Engineer: The target is the ATP-dependent Clp protease adaptor protein from Planctomycetota.

Target sequence: MPSIGVSVTPELETDTETRLAPLFHVVLVDDQEHTYEYVVEMVSKVFRKSSEVSFRHAVEVDGTGRTILQTCALEVAELKRDQVKSYGGDWRLGSVTSMHAELERAE

Starting binder: VSEEEEFLEDEDFFTILEALIKASNERKKERLIDALRVAFKIFASDSELYKLFLKKVLEYIEKNGGKMSEEDLEEIYDEVLEEAR

Analyst: All structures and binding changes here are computational predictions, not experimental observations.

Engineer: The first variant puts glycine in place of the binder's Arg85, a loop residue with no lasting target contact. What happens?

Analyst: The swap is predicted to be neutral, so the starting design remains the incumbent. Glycine doesn't engage the target either.

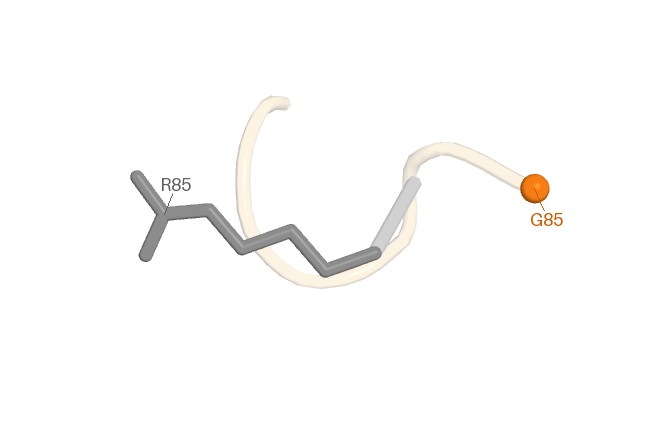
Glycine in place of Arg85, with the old side chain gray and the new orange; target residues, blue when drawn, are too distant here. Throughout, dashed lines are the polar contacts of just the one model drawn; the text goes by what most predictions agree on, which may be fewer bonds.

Engineer: What about methionine in place of Glu6, in binder helix 1, also without a stable contact?

Analyst: The modelled interaction gets stronger, and Met6 joins the incumbent. It makes no lasting contact either, so the interface doesn't explain the gain.

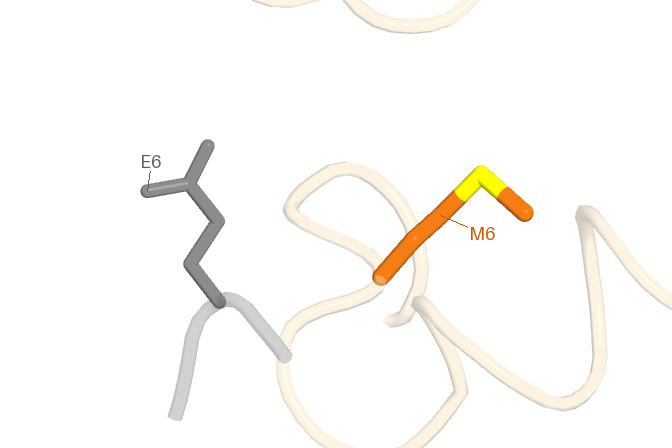
Methionine in place of Glu6, with no target residue nearby.

Engineer: Arg31, in binder helix 2, forms salt bridges with the target's Asp30 and Asp62. How does leucine fare in its place?

Analyst: It is predicted to destabilize the complex greatly. The binder docks differently, with leucine against the target's Thr35, probably because nothing at this position now pairs with the aspartates.

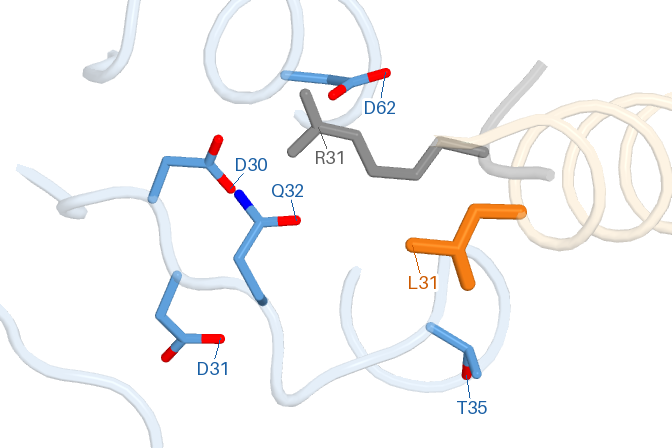
Leucine in place of Arg31, with target Asp30, Thr35 and Asp62.

Engineer: And tyrosine in place of that salt-bridging Arg31?

Analyst: The modelled interaction gets weaker. Tyrosine only grazes the target's Gln32, and the binder shifts, bringing its Ile16 and Leu20 onto the target while its Asp34 leaves target Tyr36. The lost charge is again a likely cause.

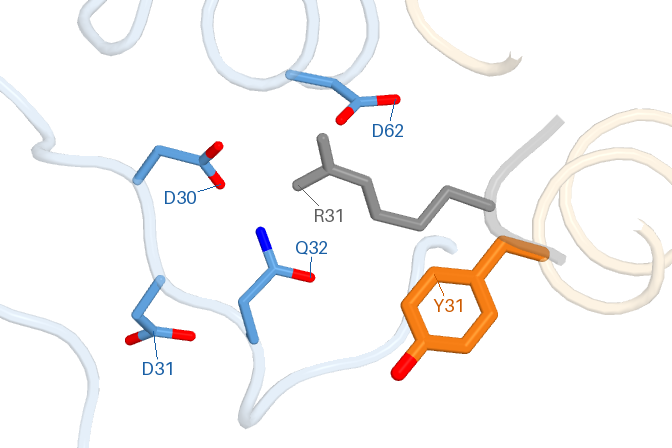
Tyrosine in place of Arg31, with target Asp30, Gln32 and Asp62.

Engineer: Glu74, in binder helix 4, rests against the target's Val59. What does leucine do in its place?

Analyst: It is predicted to stabilize the complex and is carried forward. Leucine keeps Val59 and adds the target's Arg56. A nonpolar side chain plausibly suits valine and the hydrocarbon stretch of arginine.

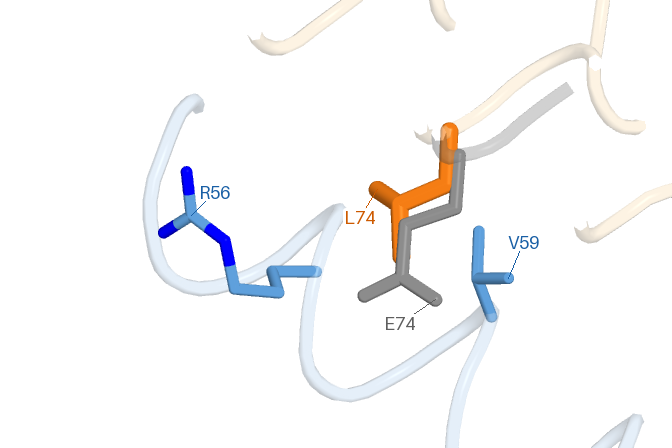
Leucine in place of Glu74, with target Arg56 and Val59.

Engineer: Next is asparagine in place of Asp34, in binder helix 2. The aspartate lies against target Tyr36 and hydrogen-bonds to its backbone.

Analyst: That is predicted to be deleterious. Asparagine keeps the same contacts, so they don't explain the loss, though a charged carboxylate may accept the hydrogen bond better.

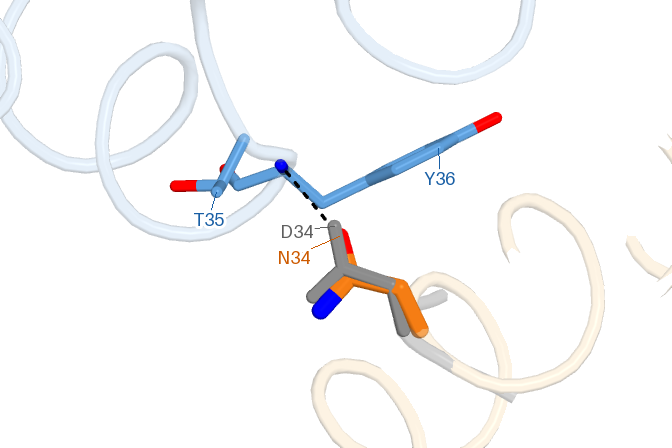
Asparagine in place of Asp34, with target Thr35 and Tyr36.

Engineer: What about phenylalanine in place of Glu71, which sits in binder helix 4 without a lasting contact?

Analyst: The modelled interaction gets much weaker. The ring finds no stable partner, and the binder shifts, engaging its Ile16 and Leu20 while its Asp34 and Ala35 lose packing. Perhaps the ring cannot settle onto the target in this background.

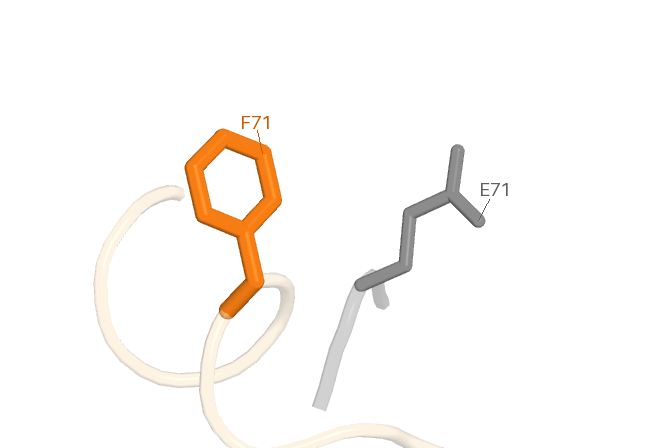
Phenylalanine in place of Glu71, with no target residue nearby.

Engineer: In the incumbent, Arg31 pairs with target Asp62 and hydrogen-bonds to the backbone of target His34. What if glutamine takes its place?

Analyst: The swap is predicted to destabilize the complex. Glutamine hydrogen-bonds to Asp62, and binder Glu70 gains a hydrogen bond to target Tyr36, but these apparently cannot replace a salt bridge.

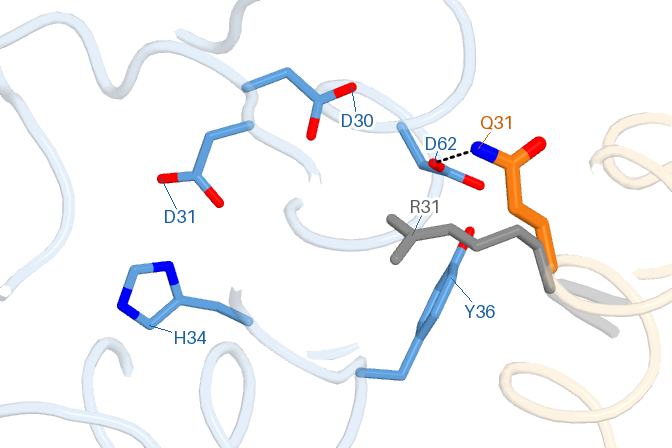
Glutamine in place of Arg31, with target His34, Tyr36 and Asp62.

Engineer: Now take proline in place of that same Arg31, with phenylalanine in place of binder Ala35, which touches target Tyr36 and Phe55.

Analyst: Together they are predicted to be strongly deleterious. Proline merely brushes Tyr36, phenylalanine keeps alanine's partners, and binder Tyr77 loses target Glu52. Proline removes the charge and may strain helix 2, while the ring may crowd the interface; their effects can't be separated.

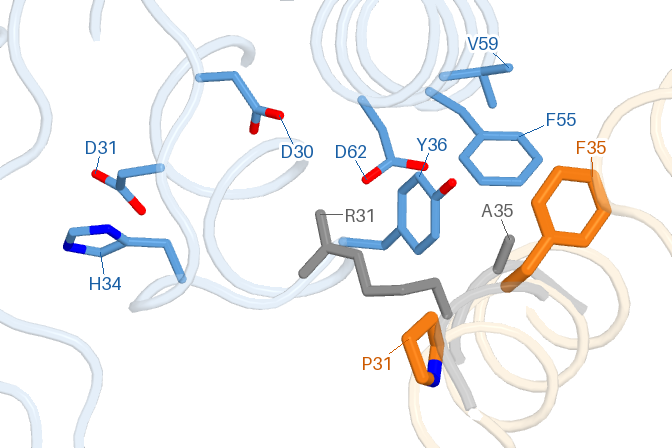
Proline in place of Arg31 and phenylalanine in place of Ala35, with target Tyr36, Phe55 and Asp62.

Engineer: How about arginine in place of Asp34, the binder's link to the target's Tyr36 backbone?

Analyst: The modelled interaction gets far weaker. Arginine holds no contact, and binder Ala35 loses target Phe55. Tyr36 begins a target helix, where exposed backbone amides probably favor a hydrogen-bond acceptor over a positively charged donor.

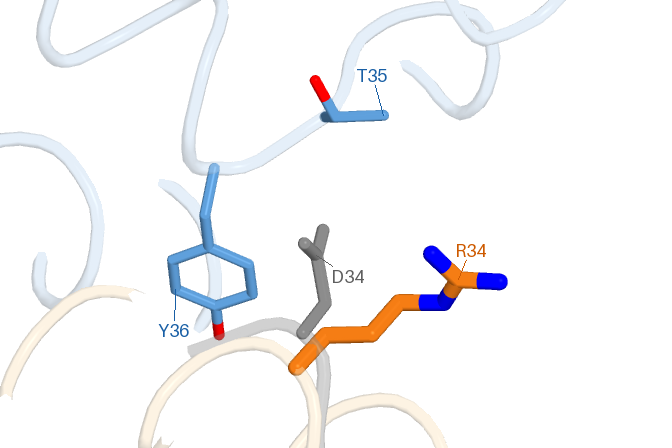
Arginine in place of Asp34, with target Thr35 and Tyr36.

Engineer: And threonine in place of Arg31, the partner of target His34 and Asp62?

Analyst: It is predicted to be deleterious. Threonine only skims target Tyr36 and Asp62; being short and uncharged, it presumably cannot do arginine's job.

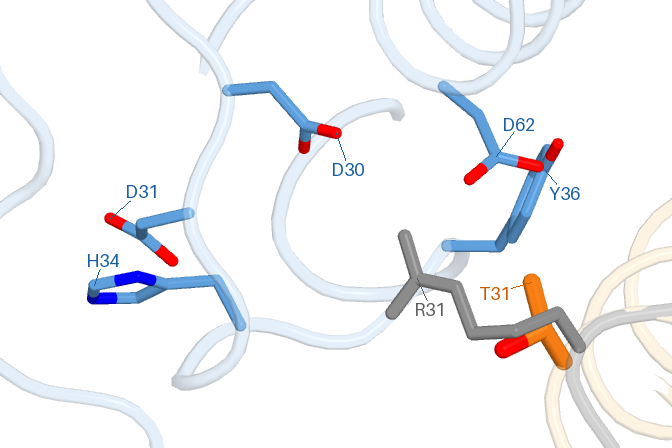
Threonine in place of Arg31, with target His34, Tyr36 and Asp62.

Engineer: Glu70, in binder helix 4, sits near the target's likewise negative Asp62. What does proline do in its place?

Analyst: The swap is predicted to be beneficial and enters the incumbent. Proline nestles against target Asp62 and Gly63. Binder Lys28 now pairs with Asp62, and Arg31 hydrogen-bonds to the target's Asp31 backbone, though some packing is lost elsewhere. Relief of charge repulsion is a likely reason.

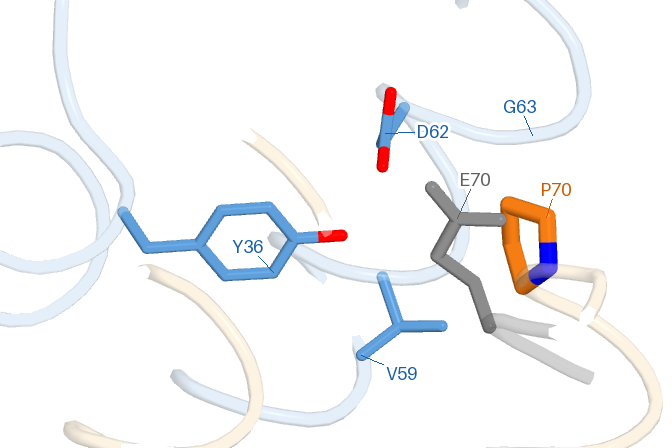
Proline in place of Glu70, with target Asp62 and Gly63.

Engineer: Next come phenylalanine in place of Glu71, which now grazes target Gly63, and phenylalanine in place of Tyr77, also in helix 4. The tyrosine touches target Phe55 and hydrogen-bonds to the backbone of target Glu52.

Analyst: The modelled interaction gets stronger, and both swaps are kept. Phe71 covers target Val59, Gly63 and Thr64, while Phe77 lies against Glu52 and Phe55. Binder Leu73 and Leu74 also reach Phe55, although Lys28 and Pro70 lose their contacts. Broader nonpolar packing probably helps. Phe71 fared badly before, so it may depend on Pro70 or Phe77, and neither swap earns the credit alone.

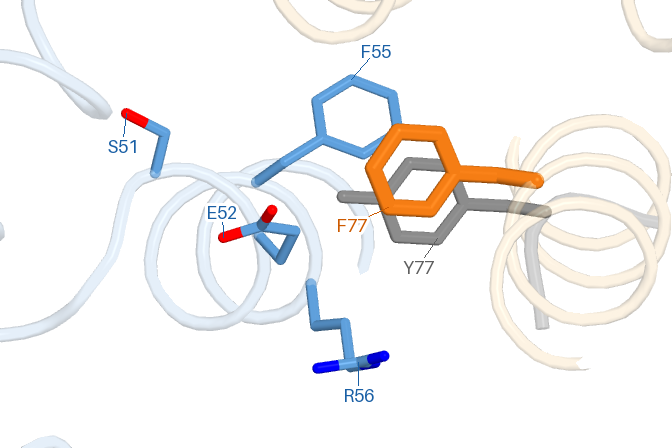
Phenylalanine in place of Tyr77, with target Glu52 and Phe55.

Engineer: What about glutamine in place of Asp34, still bonded to target Tyr36, plus glutamine in place of Lys41, currently without a stable contact in binder helix 2?

Analyst: The pair is predicted to be neutral, so the incumbent stands. Gln34 keeps the backbone hydrogen bond and lies against target Thr35 and Tyr36, while Gln41 stays free. Extra packing might offset the lost aspartate charge, but the other swap could contribute.

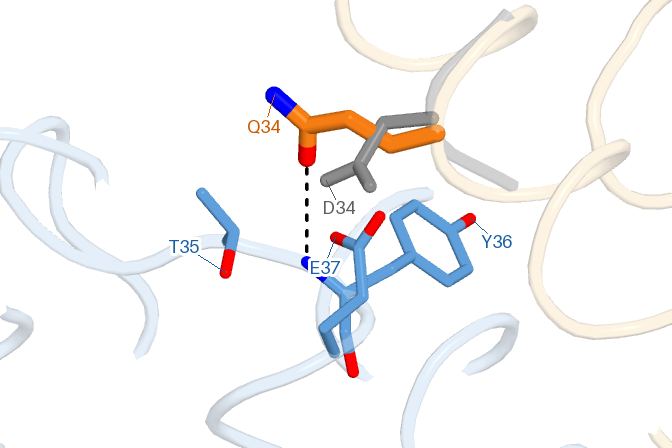
Glutamine in place of Asp34, with target Thr35, Tyr36 and Glu37.

Engineer: And glycine in place of Ser45, a binder loop residue with no lasting target contact?

Analyst: The modelled interaction is essentially unchanged, and serine stays. Glycine finds no partner either.

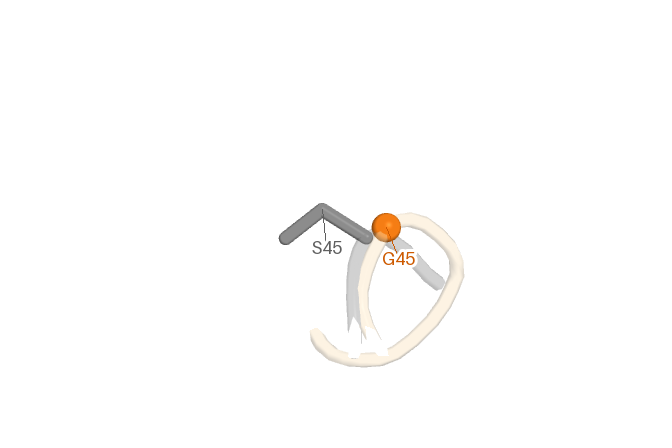
Glycine in place of Ser45, with no target residue nearby.

Engineer: What happens with methionine in place of Phe71, which covers target Val59, Gly63 and Thr64?

Analyst: That is predicted to destabilize the complex. Methionine just brushes Val59, suggesting that a broad, flat ring fits this surface better than a flexible chain.

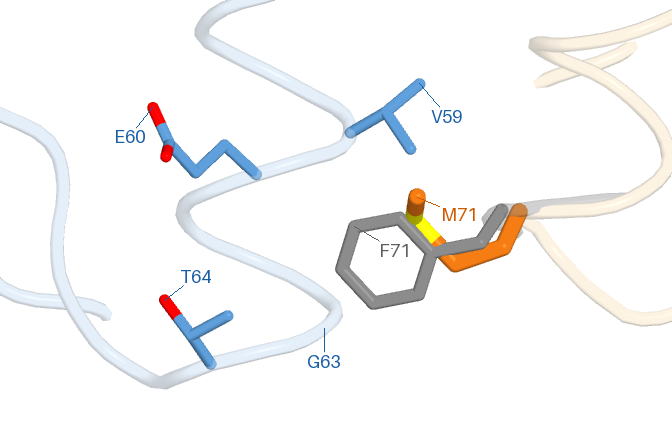
Methionine in place of Phe71, with target Val59, Gly63 and Thr64.

Engineer: And histidine in place of Arg27, in binder helix 2, which leans on target Gln32?

Analyst: The modelled interaction gets weaker. Histidine loses that contact, perhaps because it is too short to reach.

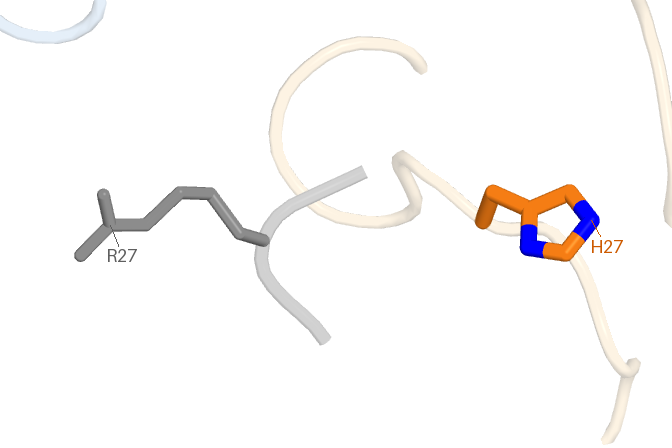
Histidine in place of Arg27, with no target residue close enough to draw.

Engineer: Which design comes out best overall?

Analyst: The one carrying Met6, Pro70, Phe71, Leu74 and Phe77, whose predicted interaction is far stronger than the starting binder's.

Final binder: VSEEEMFLEDEDFFTILEALIKASNERKKERLIDALRVAFKIFASDSELYKLFLKKVLEYIEKNGGKMSPFDLLEIFDEVLEEAR

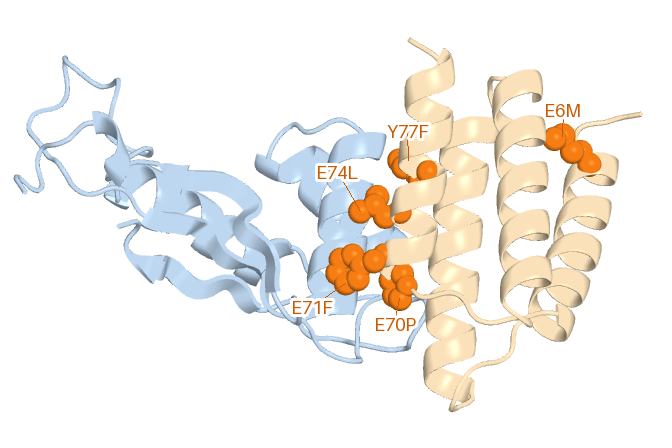
The final complex, with the target pale blue, the binder pale orange and the changed side chains as orange spheres.

Engineer: So what does this target want from a binder?

Analyst: The predictions favor polar anchors beside a nonpolar core. On binder helix 2, they favor arginine at 31 for target Asp30 and Asp62, and the long Arg27 for target Gln32. Position 34 suits a hydrogen-bond acceptor for the target's Tyr36 backbone: aspartate beats asparagine, and glutamine is tolerated alongside Gln41. Binder Ala35, Val38, Ala39 and Ile42 supply nonpolar packing around target Tyr36 and Phe55.

On helix 4, they favor Phe71, Leu73, Leu74 and Phe77 over the target surface around Phe55, Val59 and Gly63, with binder Asp78 pairing with target Arg56. The ring at 71 is supported only alongside Pro70 and Phe77. They disfavor replacing Arg31, putting arginine at 34, and leaving glutamate at 70 near target Asp62 or at 74 against target Val59.